# A nanobody against a bacterial anti-sigma factor antagonist

A phenylalanine stood out on this face of the target, a bacterial anti-sigma factor antagonist. It sat in a loop beside helices that offered a mix of small, greasy and charged side chains.

Target sequence: MQASILNEAGKAVIKLVGRFDFNTHREFRGSYEPLVSDTSVRSVVVDFSGVDYLDSSALGMLLMLRDKLGGANKEVALTGVRGNVKQVLDIANFGKLFQIS

Starting nanobody sequence: EVQLVESGGGLVQPGGSLTLSCAASGFTFSKYAMAWYRQAPGKKRELVAGILSDGSSEYMDSVKGRFTISRDNAKNSVYLQMNSLRAEDTAVYYCATNLRRLYGGWYAIFEPDLWGQGTLVTVSS

Folding the sequences together gives this model.
Amino acid sequence: MQASILNEAGKAVIKLVGRFDFNTHREFRGSYEPLVSDTSVRSVVVDFSGVDYLDSSALGMLLMLRDKLGGANKEVALTGVRGNVKQVLDIANFGKLFQIS
Amino acid sequence: EVQLVESGGGLVQPGGSLTLSCAASGFTFSKYAMAWYRQAPGKKRELVAGILSDGSSEYMDSVKGRFTISRDNAKNSVYLQMNSLRAEDTAVYYCATNLRRLYGGWYAIFEPDLWGQGTLVTVSS
């Protein structure tokens, strides 16, 4: 899995490409952790449009991201949710935890 | 007192097997996710495998198919069965959990706050 970040006017977009699973925990954490303390960032969006697989441990990683960024008063949303990713997030009822588009 | 104590490390030949054990005390073990991490000389500590309170488990790709994590809640213990060992598996192995995350699931495995002292595994001919 590769993660890339674009920051535009206080909105940071983390674009994920590949498999989002247990193996990716370090790279995923590295993508958002600097944003927690970045005072120029007011909101973060995780873009799943390049993700072809997501396991249950990835759900835990998303909860970590929500907890850390929320503790820093930043809004968090998920985008590009379709196919298998949408099915997994729907079963886990993540629409109650995140704004998903 | 709250602690995790690893055992079962040692010297083993490539292709060999070892079983690591981790005994937990001082907290309600059955409610916590448990992880095995390892640290090779000069390297960062890395996640190896994790197991949730319900027995669900996951593995890093480097060990998948060779290692099996398991737990015995009656004995307050978590285990790592290591088969087909390779030189790159040489490391100090640590048992870990996050005591601030009761029923914390995978979150507890990714951000541990309680560690054992470690047990050394050496894979060498």
């Amino acid at each position: 899995m590769q993660a890339s970040i674009l920051n535009e006017a206080g909105k940071a977009v983390i674009k994920l490409v590949g498999r989002f699973d247990f193996n990716t925990h370090r790279e995923f954490r590295g993508s958002y952790e600097p944003l927690v303390s970045d005072t120029s960032v007011r909101s973060v969006v995780v873009d799943f449009s390049g993700v072809d697989y997501l396991d249950s441990s990835a759900l835990g990683m998303l909860l970590m991201l929500r907890d850390k960024l929320g503790g820093a008063n930043k809004e968090v949303a998920l985008t590009g949710v379709r196919g298998n990713v949408k099915q997994v997030l729907d079963i886990a009822n993540f629409g109650k935890l995140f704004q998903i588009s | 007192e709250v602690q995790l104590v690893e055992s079962g490390g040692g010297l083993v030949q490539p292709g060999g097997s070892l079983t690591l054990s981790c005994a937990a005390s001082g907290f309600t073990f059955s409610k916590y996710a448990m992880a095995w991490y390892r640290q090779a000389p000069g390297k960062k500590r890395e996640l190896v495998a994790g197991i949730l309170s319900d027995g669900s488990s996951e593995y890093m790709d480097s060990v998948k198919g060779r290692f099996t994590i398991s737990r015995d809640n009656a004995k307050n213990s978590v285990y790592l069965q290591m088969n087909s060992l390779r030189a790159e598996d040489t490391a100090v192995y640590y048992c870990a959990t996050n005591l601030r995350r009761l029923y914390g699931g995978w979150y507890a495995i990714f951000e541990p706050d309680l560690w054992g002292q470690g047990t050394l595994v050496t894979v060498s001919s």

All structures and outcomes here were computed predictions, unverified by measurement. Residues are numbered sequentially along each chain, without antibody conventions.

At the start, target Phe22 was surrounded by the binder's framework residues Leu47 and Met60, its CDR2 residue Glu58, and its CDR3 residues Trp106, Ile109 and Phe110. CDR3 also lay across the helices, where binder Arg101 and Tyr107 met target Asp67, and binder Glu111 paired with target Arg29 and Lys68. Framework residues Arg45 and Asp61 hydrogen-bonded to target Arg26 and Asn23, respectively.

## S56R

Next to the starting nanobody, the S56R design was predicted to bind the target better. Neither serine nor arginine at this CDR2 position held a lasting target contact, and binder Tyr107 stopped resting against target Asp67, though their hydrogen bond remained. The contacts did not explain the gain. S56R was carried forward.

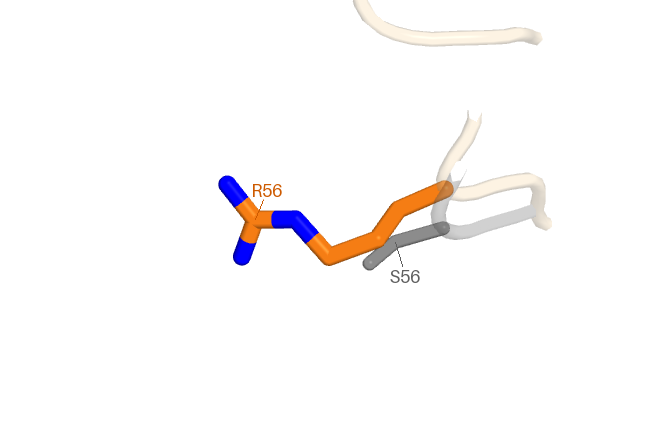
S56R, with the old side chain gray and the new one orange; target residues, blue in close-ups, were too distant to draw. The close-ups each come from a single predicted structure, whose polar contacts are dashed; the description keeps to bonds found in a majority of the models.

## Y107M

The modelled interaction of the Y107M design lost much strength against the best design so far. In CDR3, the tyrosine had leaned on target Met64 and Lys68 and hydrogen-bonded to Asp67. Methionine lay along target Gly60, Leu63, Met64 and Asp67, but a flexible nonpolar chain probably could not replace the ring and its hydroxyl.

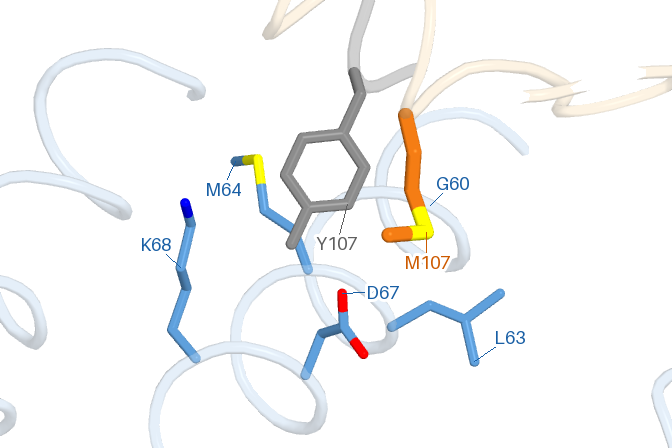
Y107M with target Gly60, Leu63, Met64, Asp67 and Lys68.

## F110L

For the F110L design, predicted binding was far weaker than that of the best design so far. This CDR3 phenylalanine had nestled among target Phe22, His25, Ser57, Met61 and Met64, with a backbone hydrogen bond to Arg29. The variant could not be placed reliably, so poor filling of that pocket by the smaller leucine was only an inference.

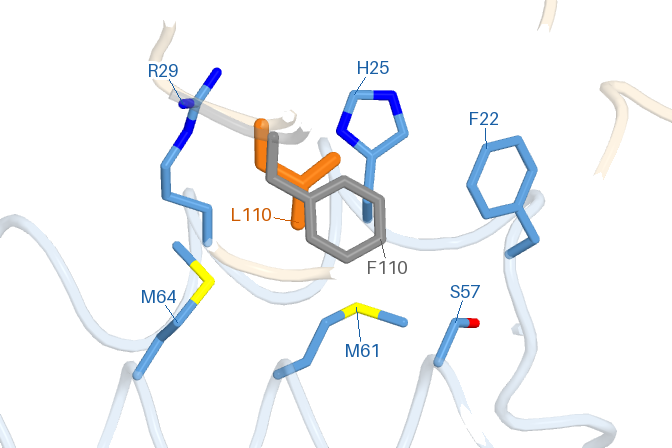
F110L laid onto the earlier pose, with target Phe22, His25, Arg29, Ser57, Met61 and Met64.

## E111S

The binder bearing E111S was expected to engage the target less tightly than the best design so far. The CDR3 glutamate had formed salt bridges with target Arg29 and Lys68, whereas serine only grazed Arg29 and Met64. Losing both charge and reach was the likely cost.

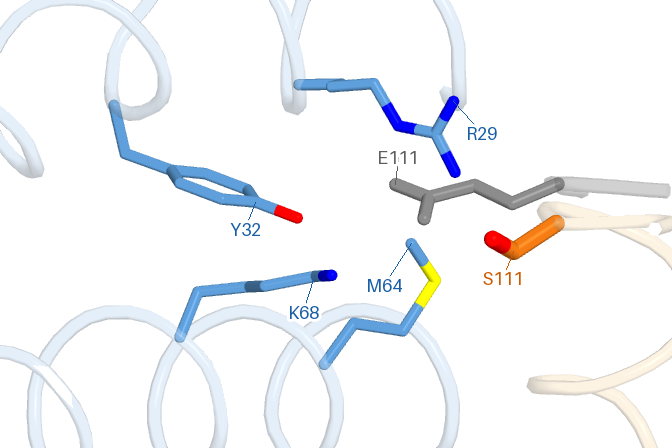
E111S with target Arg29, Tyr32, Met64 and Lys68.

## G50A

Beside the best design so far, the G50A design was predicted to bind far worse. The CDR2 glycine had hardly reached target Phe22. Alanine pressed against it, while binder Glu111 lost its packing against target Arg29. The added methyl may have crowded the ring and shifted the fit: a new contact need not be a favorable one.

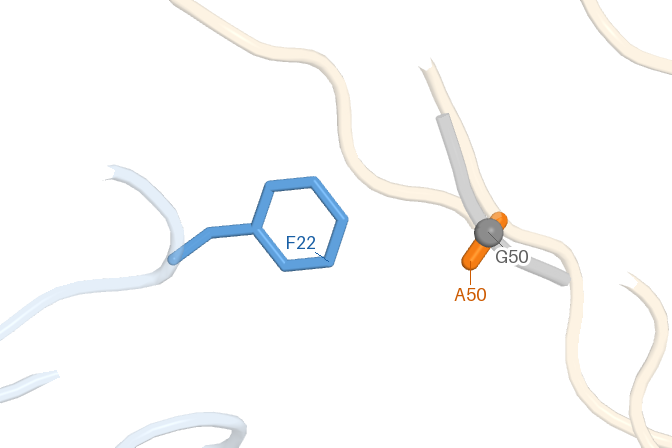
G50A with target Phe22.

## W106F and E111D

With W106F and E111D, both in CDR3, the computed interaction fell far below that of the best design so far. The tryptophan had covered target Phe22, Ser57 and Gly60, and the glutamate had bridged target Arg29 and Lys68. Each replacement was similar in chemistry but smaller. No dependable binding arrangement emerged, and neither change could be singled out.

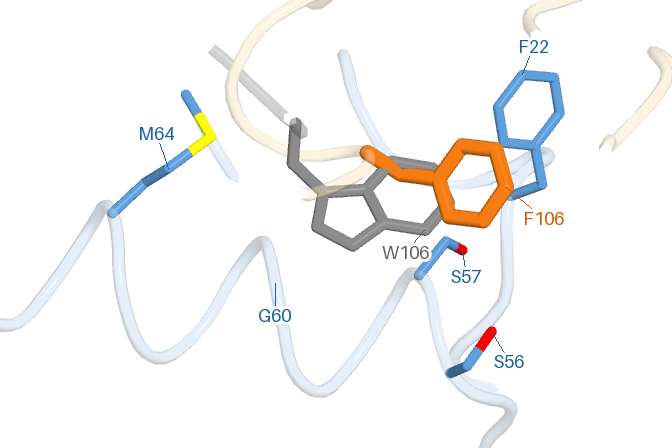
W106F laid onto the earlier pose, with target Phe22, Ser56, Ser57, Gly60 and Met64.

## Y32N and Y103W

For the design with Y32N and Y103W, modelled binding was stronger than that of the best design so far. Neither binder position, 32 in CDR1 or 103 in CDR3, touched the target consistently before or after. The contacts offered no explanation, and the credit belonged to the pair. Both changes were kept alongside S56R.

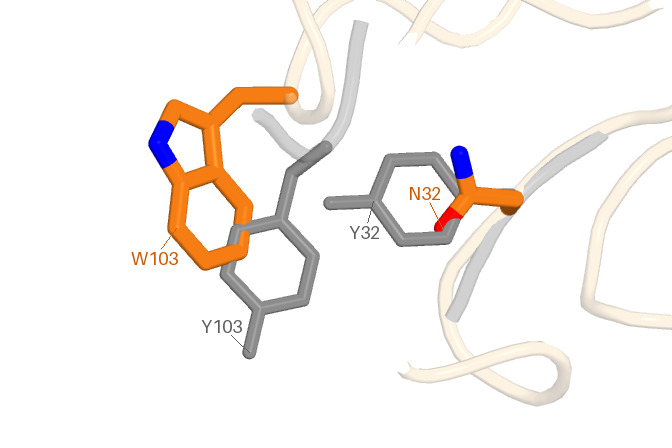
Y103W and Y32N, with no target residue near enough to draw.

## R101E and F110I

The binder carrying R101E and F110I was predicted to hold the target far less tightly than the best design so far. Target Asp67 lost its salt bridge to binder position 101 and its hydrogen bond to binder Tyr107. Isoleucine still met target His25 and Met61 but gave up Phe22, Ser57 and Met64. Either the charge reversal or the emptier pocket could have been responsible.

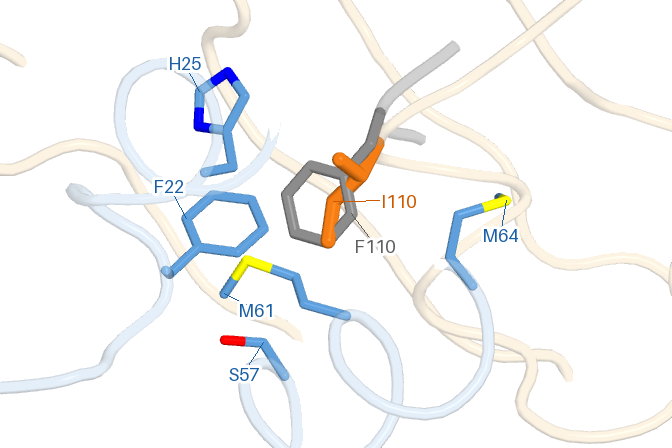
F110I with target Phe22, His25, Ser57, Met61 and Met64.

## E58N and E111S

Compared with the best design so far, the design with E58N and E111S was expected to bind far worse. Asparagine stayed against target Phe22 and removed a negative charge near target Asp55. Serine, however, gave up the bridges to target Arg29 and Lys68, and binder Arg101 parted from target Asp67. Any relief from repulsion was apparently outweighed.

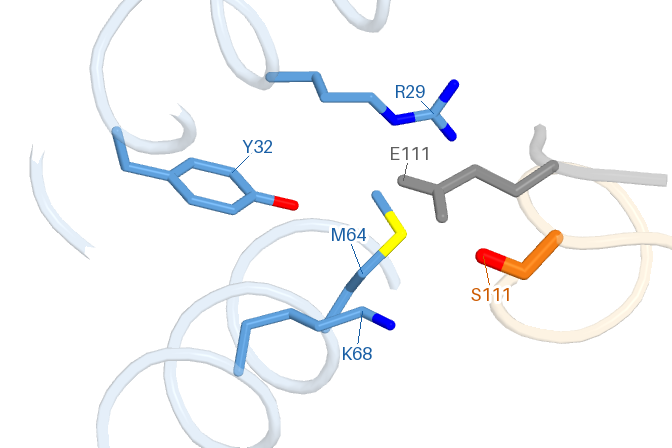
E111S with target Arg29, Tyr32, Met64 and Lys68.

## E58L and W106F

The predicted interaction of the design with E58L and W106F weakened sharply against the best design so far. Both original residues had touched target Phe22, but the variant's placement was too uncertain to read new contacts. W106F had now appeared in two poorly faring pairs, which cast suspicion on it without isolating it.

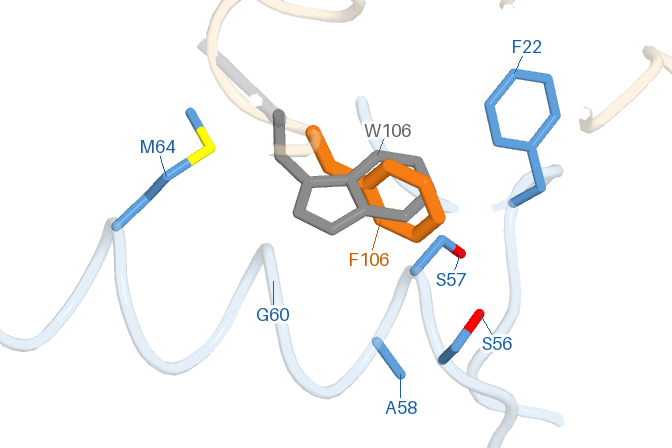
W106F laid onto the earlier pose, with target Phe22, Ser56, Ser57, Ala58, Gly60 and Met64.

## R101D

For the R101D design, computed binding was weaker than that of the best design so far. Arginine had paired with target Asp67, while the short, negative aspartate found no stable partner. Binder Tyr107 also lost its hydrogen bond to Asp67. Binder Trp103 settled against target Leu63, apparently without making up for those polar losses.

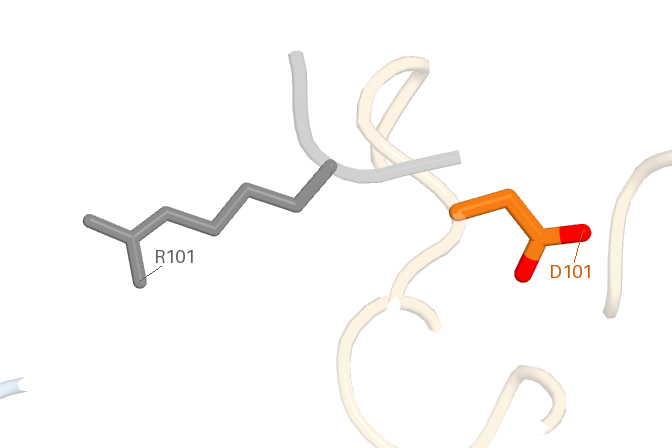
R101D, with the old binder laid onto the new pose and no target residue near enough to draw.

## E58M and I109L

The binder bearing E58M and I109L was modelled as engaging the target far less tightly than the best design so far. Methionine kept target Phe22 and added Ser57, but leucine only brushed the ring that isoleucine had rested on. Binder Trp106 also left Phe22, and binder Phe110 left target Ser57. Together, the changes seemed to loosen the enclosure around Phe22.

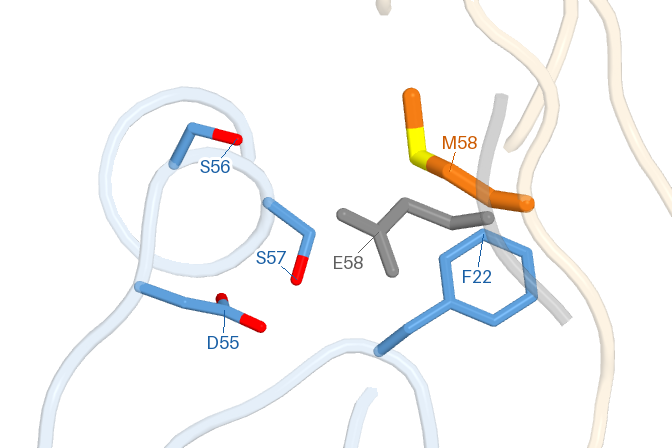
E58M with target Phe22, Asp55, Ser56 and Ser57.

## E111K

Next to the best design so far, the E111K design was predicted to bind far worse. Lysine kept contact with target Met64 and removed a like-charge pairing with target Glu33, but it lost the bridges to Arg29 and Lys68, which probably now repelled it. Binder Arg101 and Tyr107 also lost their polar links to target Asp67, although binder Trp103 gained contact with Leu63 and Asp67.

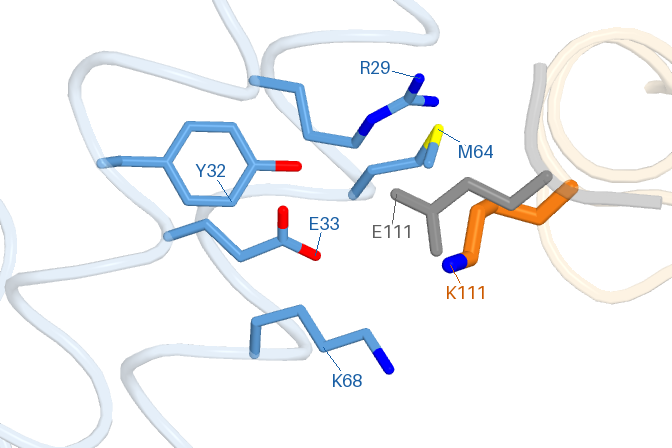
E111K with target Arg29, Tyr32, Glu33, Met64 and Lys68.

## R101Q and W106Y

With R101Q and W106Y, the modelled interaction lost strength against the best design so far. Neutral glutamine gave up the salt bridge to target Asp67. Tyrosine still covered target Ser56, Ser57 and Gly60 and hydrogen-bonded to Ser56, but it no longer reached Phe22. Either loss could have mattered.

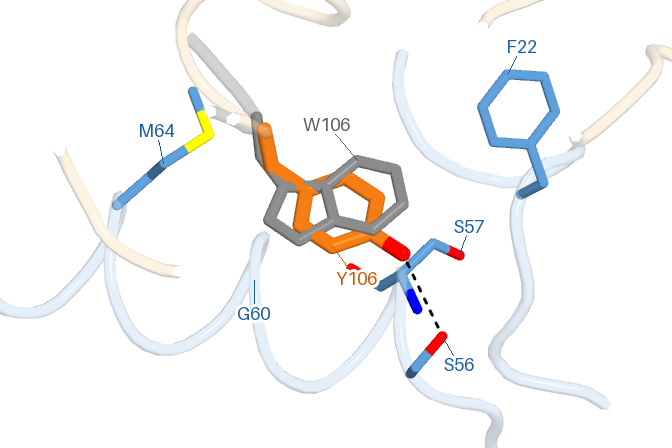
W106Y with target Phe22, Ser56, Ser57, Gly60 and Met64.

## F110Y and E111D

For the design with F110Y and E111D, predicted binding was far weaker than that of the best design so far. Tyrosine kept the pocket contacts except target Ser57, and aspartate kept the salt bridges but no longer lay against target Arg29. Such modest differences hardly explained the drop, though a buried hydroxyl or an overstretched shorter acid might have contributed.

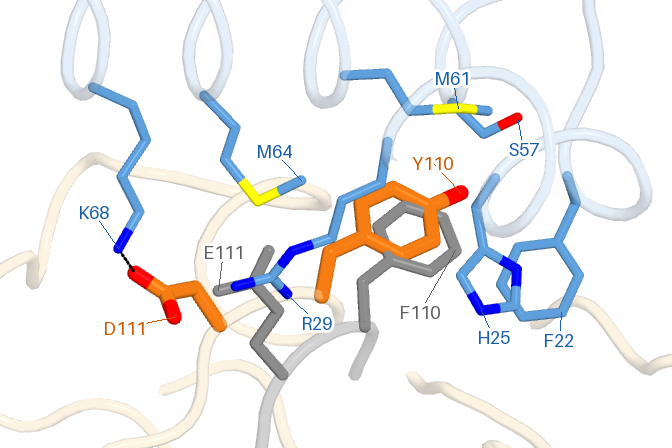
F110Y and E111D with target Phe22, His25, Arg29, Ser57, Met61, Met64 and Lys68.

## W106Q

The binder carrying W106Q was expected to grip the target far less tightly than the best design so far. Tryptophan had spread over target Phe22 and the small helical residues Ser56, Ser57 and Gly60. With glutamine, no trustworthy complex emerged. A flexible polar chain was presumably a poor substitute for a broad ring on that surface.

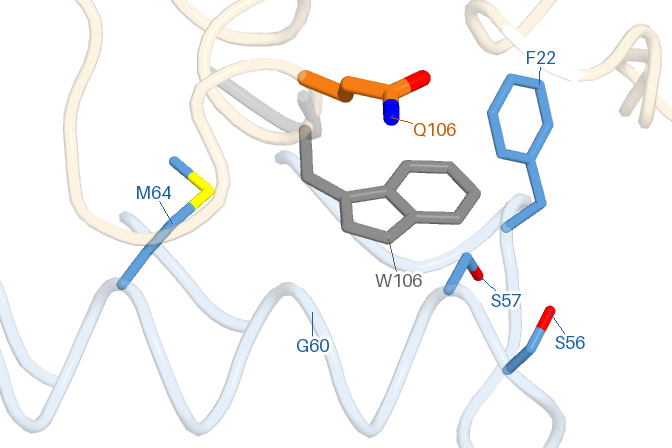
W106Q laid onto the earlier pose, with target Phe22, Ser56, Ser57, Gly60 and Met64.

## L102G

Set against the best design so far, the L102G design was predicted to bind better. Neither residue at this CDR3 position made a persistent target contact, but neighboring Trp103 now rested on target Leu63 and Asp67 and hydrogen-bonded to the latter. Glycine may have let the loop settle more closely. Trp103 had reached Leu63 in less favored designs too, but here binder Arg101 and Tyr107 both kept their links to Asp67. L102G was retained.

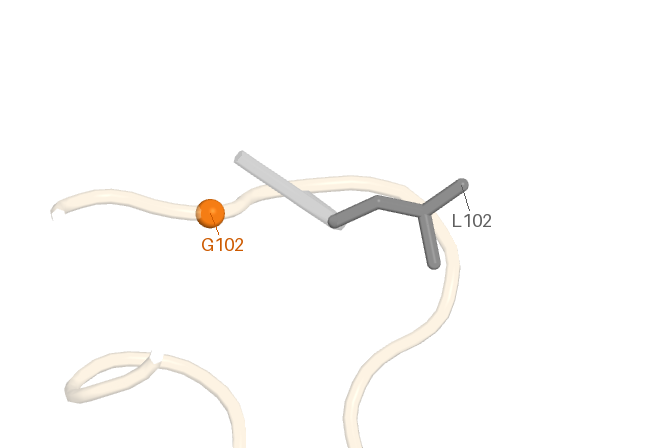
L102G, with no target residue near enough to draw.

## Y32N, S56R, L102G and Y103W together

The best design overall carried these four changes. It was predicted to bind far better than the starting nanobody, and its interface was modelled with confidence.

Final sequence: EVQLVESGGGLVQPGGSLTLSCAASGFTFSKNAMAWYRQAPGKKRELVAGILSDGRSEYMDSVKGRFTISRDNAKNSVYLQMNSLRAEDTAVYYCATNLRRGWGGWYAIFEPDLWGQGTLVTVSS

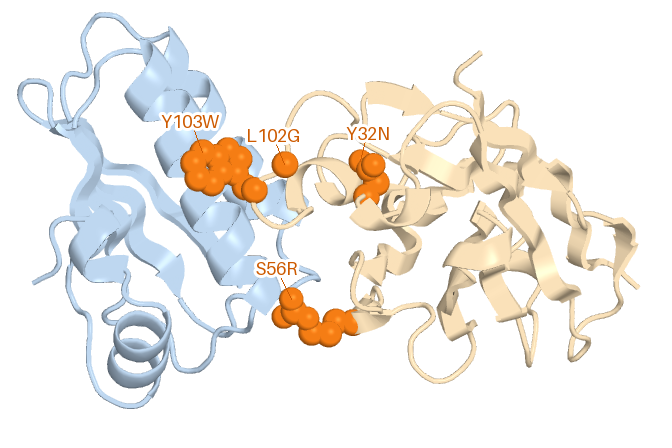
The whole final complex, with the target pale blue, the binder pale orange and side chains that differ from the start as orange spheres.

## What the predictions favored for this target

The predictions favored a snug enclosure around target Phe22 and aromatic side chains across the adjacent helices. On the binder, that meant Phe110 in the pocket by target His25, Met61 and Met64, Trp106 over target Ser57 and Gly60, and Tyr107 leaning on target Met64 while hydrogen-bonding to Asp67. Binder Gly50 seemed to leave Phe22 room. Binder Leu47, Glu58, Met60 and Ile109 completed the enclosure, though none was tested alone.

Around this core, the predictions favored long, complementary charges: binder Glu111 against target Arg29 and Lys68, and binder Arg101 against target Asp67. They argued against removing or reversing those charges, replacing the core aromatics, or adding bulk at binder position 50. Every predicted gain came from positions without a steady target contact at the time, so the favored course was to preserve the contacting side chains and vary the loop residues around them.